A phenylalanine on one of the target's helices offers its ring to the binder, with a strand of nonpolar side chains and a scattering of charges nearby. The target is a polymerase nucleotidyl transferase domain-containing protein from a Methanophagales archaeon, and the binder is a nanobody. All structures and binding effects described here are computed estimates, and none has been measured.

Target sequence: MPIYNELASIILKTEGVAKELQDSLSEIGVEAAFIYGSFASGKAGIDSDIDVFIIGEGNEDELIIKIREAERRLSREINYVLFTAKEFKRRERNKDPFVLNVLKEPKSMLVGDLSDLR

Starting nanobody: QVQLQESGGGLVQPGGSLRLSCAASGRTDGRRFMSWFRQAPGKEREFVAVAMKSGGRAFYADSVQGRFTVSRDDAKNTVYLQMNSLKPEDTAVYYCAIAKIPTDTSPNAYWGQGTQVTVSA

Structure prediction before any mutation:
Amino acid sequence: MPIYNELASIILKTEGVAKELQDSLSEIGVEAAFIYGSFASGKAGIDSDIDVFIIGEGNEDELIIKIREAERRLSREINYVLFTAKEFKRRERNKDPFVLNVLKEPKSMLVGDLSDLR
Amino acid sequence: QVQLQESGGGLVQPGGSLRLSCAASGRTDGRRFMSWFRQAPGKEREFVAVAMKSGGRAFYADSVQGRFTVSRDDAKNTVYLQMNSLKPEDTAVYYCAIAKIPTDTSPNAYWGQGTQVTVSA
């Protein structure tokens, strides 16, 4: 199927996706966040969801509002996970399979730096 | 209150295959990650696999990588575990869980009652 116009739109929105999420997540004050999965690896299709890993303290209700706003602007589902910094560090130390697998994959950083999390 | 019902366990020879199913019903209260865990006699419950969503990413314990496949059918609120190349050390009660965090074993996860898988000659 010739979907090259939609593919071009995905390419342009891929850069816009990171910026949109950066702006939204910075307003909340999360400690770190990154895109992973197909968007970070460059394998996103026309209907691919956006996978976001978020580390931070705060009210998940505010995060949900910002995520839903971003979904509407991007016309895509955003699948997020939210860890506190303490929980993330604990799972990394304990070799949690999910955390380790995500950390081994390509990532597009949105907020912060993973090396700063103790 | 969510209820999880596992099925598909049984006795199988080494090298064989089984497919487990787990259907979720009721309110999940924001729990969206469906996982498989297992517990062999005298051992702690251990993570096997998690399906992030229908048609999406999955993550596996090293011991089952390449042999097991987890999948979801969100229309049926069901997670599946296809187990191939089964070994005697795969013998365990297999539990389905649903949680807000992948691989979560805390009180915030809900658990099924389990289904027995036995791999022996």

Residues are numbered sequentially along each chain, without an antibody numbering scheme. At the start, the binder's CDR1 lies against the target's strand at Tyr80 and Val81. CDR2 and CDR3 both touch the target's Phe98, with CDR2 also reaching Asp49 and Glu105, and CDR3 reaching Arg91 and Asp96. Each design makes one substitution in the template, meaning the best design so far.

## Design 1: R32N

Computed against the template, R32N is negative for binding. The binder's Arg32, in CDR1, donates a hydrogen bond to the backbone of the target's Tyr80. With asparagine there, the complex has no reliably predicted arrangement. The shorter, neutral side chain may lack the reach or charge that suits this acidic surface, but there are no new contacts from which to judge. Arg32 stays.

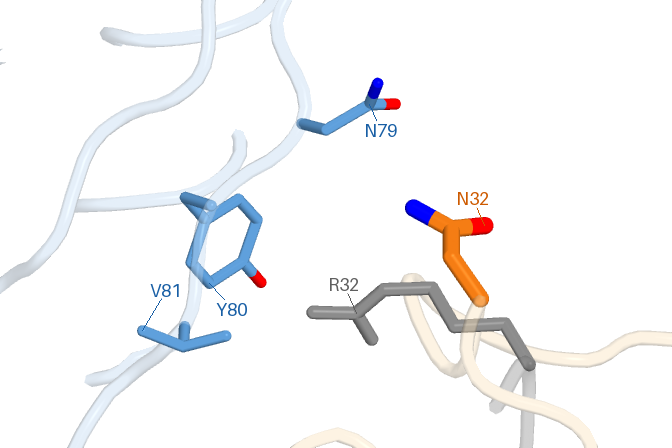
R32N near the target's Asn79, Tyr80 and Val81, with the old side chain in gray, the new one in orange and target residues in blue. In every panel, a dashed line is a polar contact in that particular model; the discussion ignores those that don't recur across predictions.

## Design 2: M52L

Relative to the template, M52L leaves the predicted association about the same. Met52 in CDR2 rests against the target's Phe98, and leucine does likewise, so either nonpolar side chain appears adequate. The binder's Lys53 also gains a salt bridge to the target's Glu77, with no net benefit. The template keeps methionine.

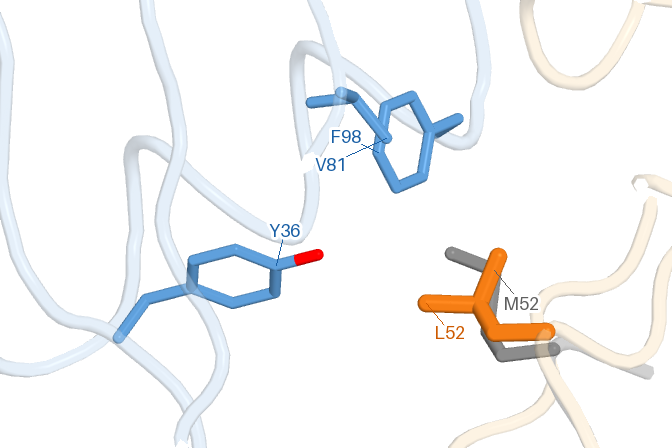
M52L beside the target's Tyr36, Val81 and Phe98.

## Design 3: A109N

If the binder undergoes A109N, its complex with the target is predicted to form more readily. Neither alanine nor asparagine at this CDR3 position makes a lasting contact with the target. Elsewhere, the binder's Lys53 pairs with Glu77 and its Thr103 settles against Asp96. Meanwhile its Arg32 loses the hydrogen bond to Tyr80, its Phe59 leaves the target's Val102, and its Pro102 leaves Val81.

These mixed changes do not explain the gain, which may come indirectly from the shape of the loop. They do suggest that the Arg32 hydrogen bond is dispensable, so its loss is unlikely to be the whole explanation for R32N. A109N enters the template.

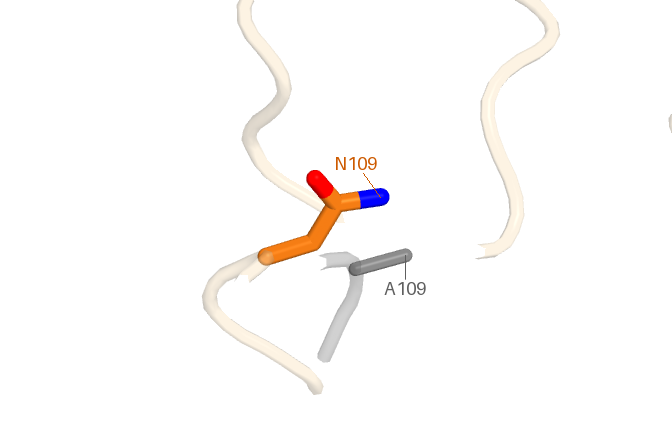
A109N, with no target residue close enough to be drawn.

## Design 4: T103L

Variant T103L shows a large loss in predicted affinity. Thr103 in CDR3 forms hydrogen bonds with the target's Arg91 and Asp96 while fitting against Asp96, Pro97 and Phe98. The leucine variant cannot be placed on the target with confidence. A threonine hydroxyl can both donate and accept hydrogen bonds, whereas leucine can do neither and needs more room, so lost bonding and crowding are both plausible causes. Thr103 is retained.

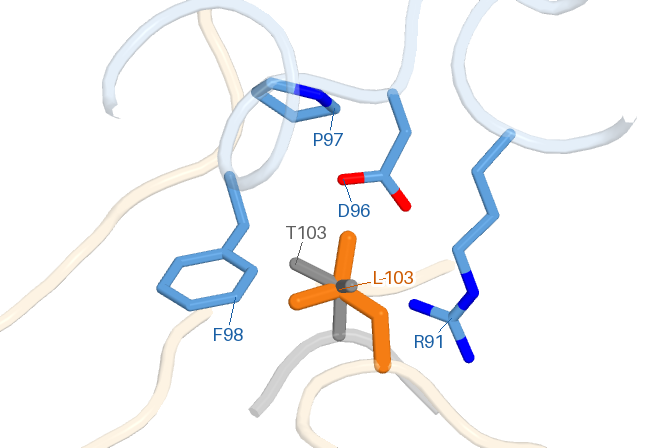
T103L among the target's Arg91, Asp96, Pro97 and Phe98.

## Design 5: F33L

The substitution F33L lowers predicted affinity. Phe33 in CDR1 covers the target's Val81, but leucine contacts Asn79 instead. Other binder residues find new partners: Asp29 touches Ile64, Arg32 bonds to the backbone of Ile78, and Met52 meets Tyr36. These additions do not compensate, which suggests that a broad ring over Val81 is worth more than several contacts in a rearranged interface. Phe33 remains.

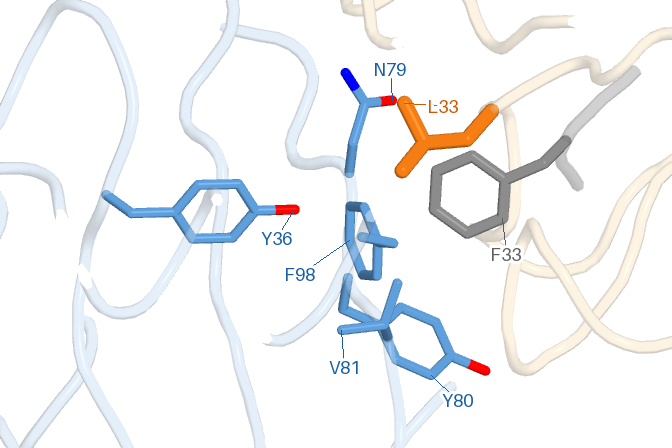
F33L with the target's Tyr36, Asn79, Tyr80, Val81 and Phe98.

## Design 6: D104P

In the computed comparison, D104P is strongly negative for binding. Asp104 in CDR3 forms a salt bridge with the target's Arg91, and the proline variant yields no dependable model of the complex. Proline removes the negative charge, eliminates a backbone NH and restricts the shape of the loop. Any of these could be responsible, and one substitution cannot separate them. The template keeps Asp104.

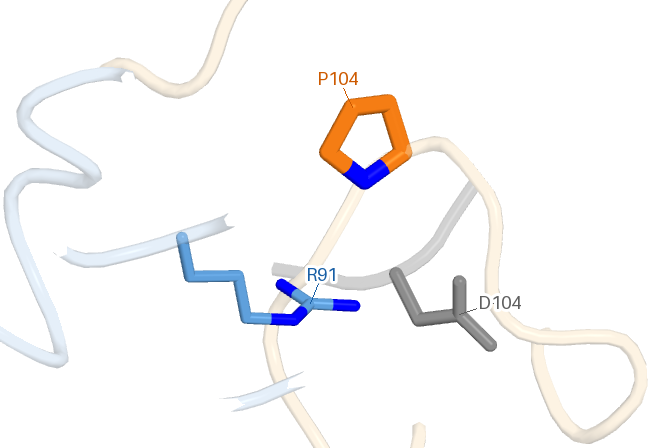
D104P opposite the target's Arg91.

## Design 7: G55D

Relative to the template, G55D strengthens the predicted association. Gly55 in CDR2 has no persistent contact with the target. The new aspartate lies close to the target's Asp51, a pairing of like charges that would ordinarily be unfavorable.

The benefit may lie with its neighbors, since the binder's Ser54 gains a hydrogen bond to Asp51 and its Met52 now touches Tyr36. Replacing a flexible glycine could steady the loop in a useful shape, though that is an inference. G55D joins A109N in the template.

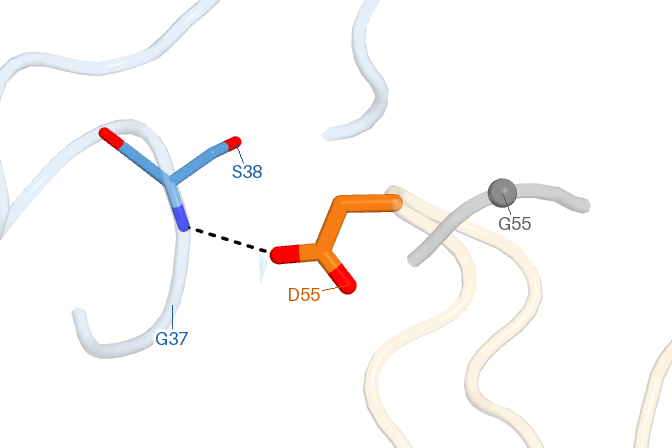
G55D near the target's Gly37 and Ser38, with the old binder laid onto the new pose.

## Design 8: K100I

With K100I, the complex is expected to form less readily. In the template, Lys100 of CDR3 makes a salt bridge with the target's Glu60. Isoleucine only grazes Glu60, Tyr80 and Val81, and the binder's Lys53 also loses its bridge to Asp49. The likely reason for the decline is that a charge pair has been exchanged for nonpolar contact too meager to replace it. Lys100 stays.

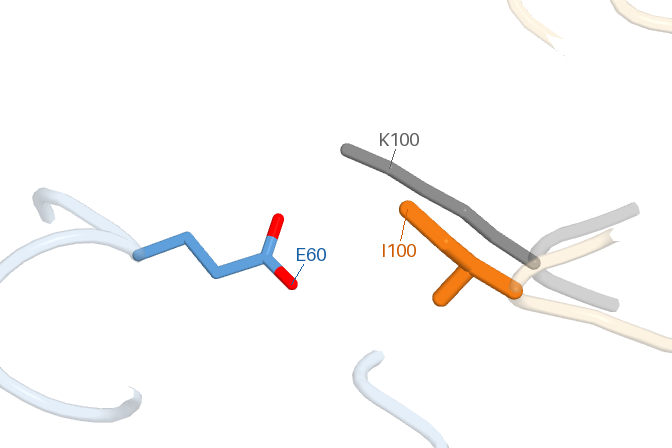
K100I facing the target's Glu60.

## Design 9: P102R

Variant P102R suffers a large loss in modelled affinity. The binder's Pro102, in CDR3, lies against the ring of the target's Phe98, and with arginine no trustworthy pose emerges. Proline supplies a compact nonpolar surface and a constrained backbone. Arginine gives up both and brings a long, positive side chain into a loop that binds the target's positive Arg91, so it probably suits neither the space nor the charge. Proline is kept.

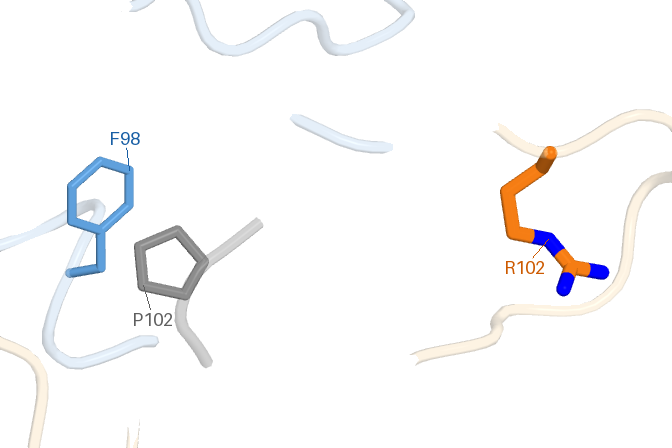
P102R beside the target's Phe98, with the variant laid onto the earlier design's pose.

## Design 10: F59L

The substitution F59L keeps predicted affinity roughly unchanged. Phe59 in CDR2 contacts the target's Phe98 and Asn101, and leucine reaches both, although the binder's Met52 slips away from Tyr36. These particular contacts seem to need nonpolar bulk more than an aromatic ring. The same exchange was costly at binder position 33, so its effect depends on the surroundings. The template is unchanged.

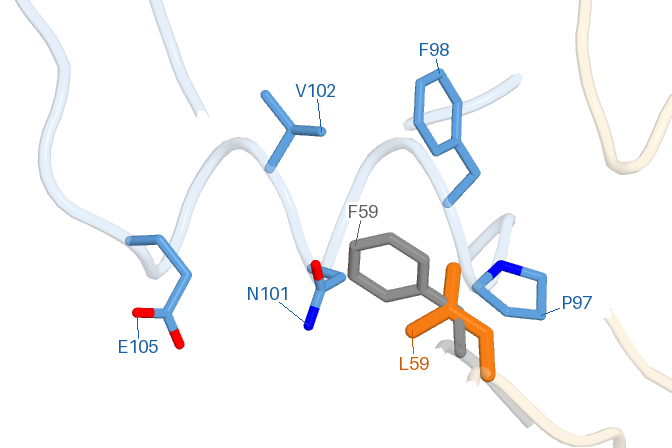
F59L with the target's Pro97, Phe98, Asn101, Val102 and Glu105.

## Design 11: I101L

Computed against the template, I101L is negative for binding. The binder's Ile101, in CDR3, sits against the target's Val81 and Phe83, and leucine touches the same residues, so the contacts alone do not account for the loss. Isoleucine branches closer to the backbone than its isomer does, which may give a closer fit or a steadier loop. Ile101 is retained.

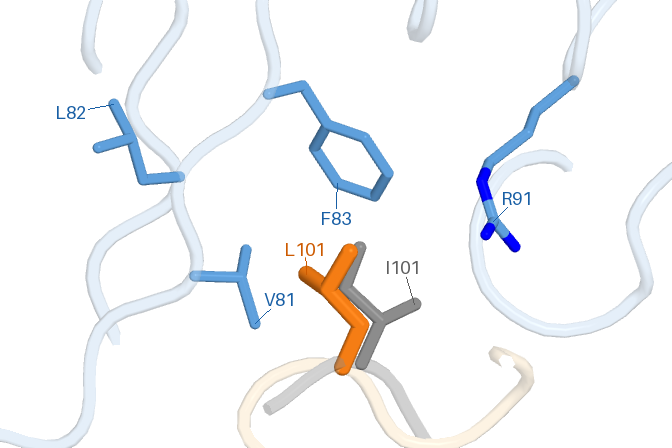
I101L near the target's Val81, Leu82, Phe83 and Arg91.

## Design 12: F33Y

Relative to the template, F33Y does not appreciably alter the predicted association. Tyrosine preserves the contact that the binder's Phe33 makes with the target's Val81 and adds a hydrogen bond to the backbone of Tyr80, while the binder's Met52 loses touch with Tyr36. Together with F33L, this points to the ring as the useful feature. A new hydrogen bond may do little more than replace one made with water. Phenylalanine stays.

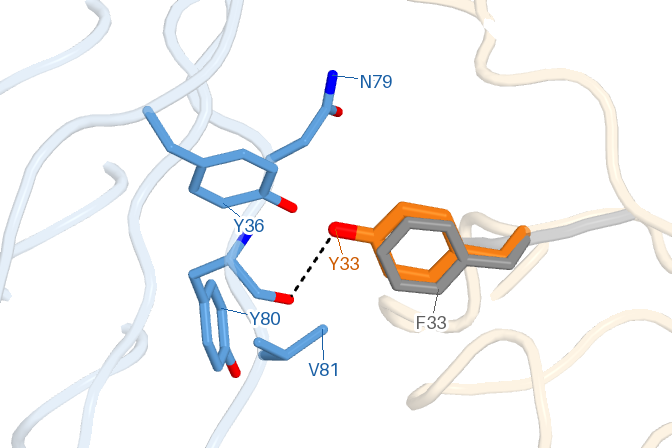
F33Y with the target's Tyr36, Asn79, Tyr80 and Val81.

## Design 13: M52L

If the present template undergoes M52L, the complex is predicted to form about as readily. The binder's Met52 now contacts both Tyr36 and Phe98 of the target, whereas leucine only brushes these two and Asp51. The substitution has thus been neutral in two backgrounds, suggesting that close packing here is not critical. Methionine is again kept.

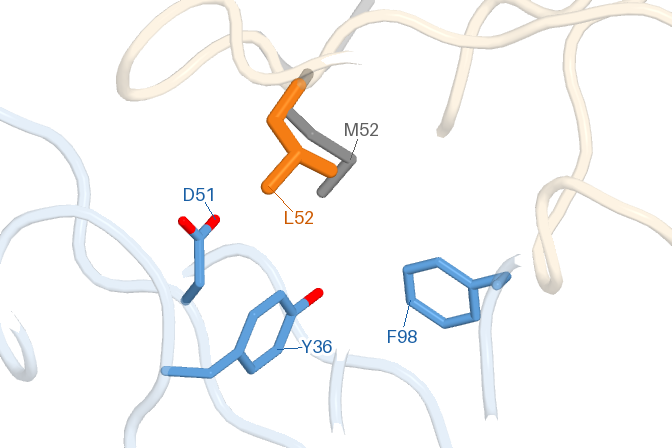
M52L among the target's Tyr36, Asp51 and Phe98.

## Design 14: S54N

Variant S54N shows essentially no change in predicted affinity. Ser54 in CDR2 touches the target's Asp49 and donates a hydrogen bond to Asp51, while asparagine bonds to Asp49 instead. The binder also loses the contact of Met52 with Phe98 and the salt bridge of Lys53 with Asp49. This part of the interface appears to accept more than one arrangement. Ser54 remains.

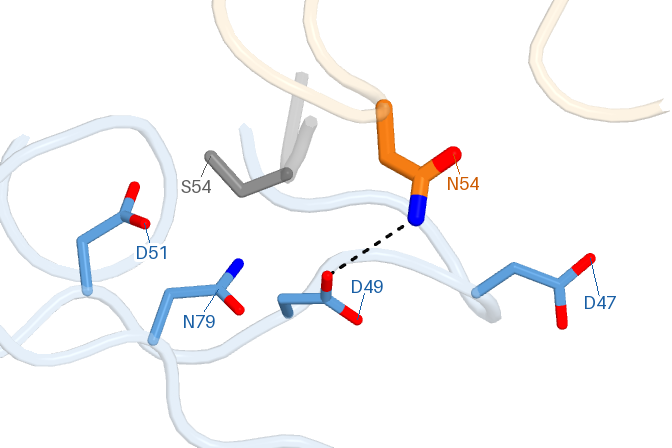
S54N near the target's Asp47, Asp49, Asp51 and Asn79.

## Design 15: S54G

The substitution S54G leaves expected affinity about where it is. Glycine gives up the serine's contacts with the target's Asp49 and Asp51, and the binder's Lys53 again loses its bridge to Asp49. Neither the serine hydrogen bond nor that bridge seems essential. By inference, the former is unlikely to explain the gain from G55D on its own, and the loss with K100I more probably reflects Glu60 than Asp49. The template keeps serine.

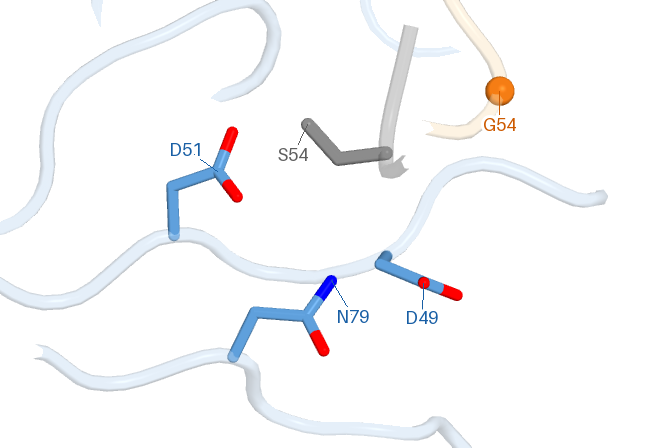
S54G near the target's Asp49, Asp51 and Asn79.

## Design 16: F59Y

In the computed comparison, F59Y is positive for binding. The binder's Phe59 contacts the target's Phe98 and Asn101. Tyrosine keeps both, extends to Val102 and Glu105, and forms a hydrogen bond with Glu105. Since leucine merely matches phenylalanine here, the gain plausibly comes from the added reach and the hydroxyl, which finds a charged acceptor. F59Y enters the template.

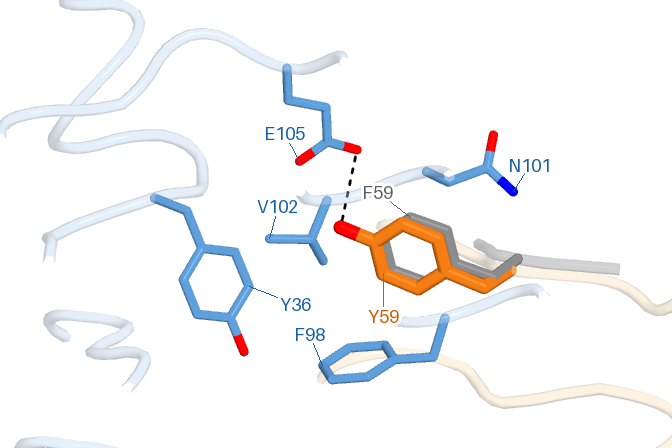
F59Y with the target's Tyr36, Phe98, Asn101, Val102 and Glu105.

## What the target favors

The best design carries A109N, G55D and F59Y. It is predicted to bind far better than the starting nanobody, and its interface is modelled with confidence.

Final nanobody: QVQLQESGGGLVQPGGSLRLSCAASGRTDGRRFMSWFRQAPGKEREFVAVAMKSDGRAYYADSVQGRFTVSRDDAKNTVYLQMNSLKPEDTAVYYCAIAKIPTDTSPNNYWGQGTQVTVSA

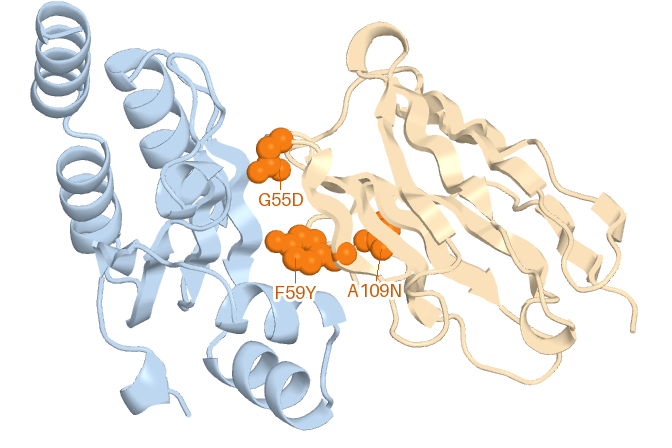
The whole final complex, with the target in pale blue, the binder in pale orange and the side chains that differ from the start as orange spheres.

In this complex the binder's Asp55 touches the target's Ser38 and forms a hydrogen bond with its backbone. The binder's Arg57 pairs with both Asp51 and Glu105, perhaps easing the repulsion between the aspartates. Framework residue Phe47 rests against the target's Pro97, but neither it nor Arg57 has been varied.

The predictions favor a binder whose CDR3 carries the interface: a positive Lys100 for the target's Glu60, a branched Ile101 against Val81 and Phe83, a compact Pro102 on Phe98, a small hydrogen-bonding Thr103 at Arg91 and Asp96, and a negative Asp104 for Arg91. Around this loop, they favor an aromatic ring at binder position 33 over Val81 and a tyrosine at 59 spanning Phe98 to Glu105. Aspartate at 55 and asparagine at 109 also help, possibly through loop shape, while binder positions 52 and 54 tolerate the alternatives tried.

The changes to avoid, on these predictions, are asparagine in place of the binder's Arg32, leucine at 33 or 101, and a nonpolar replacement for Lys100. The heaviest penalties come from disturbing the binder's Pro102, Thr103 and Asp104, where it meets the target's Phe98, Asp96 and Arg91.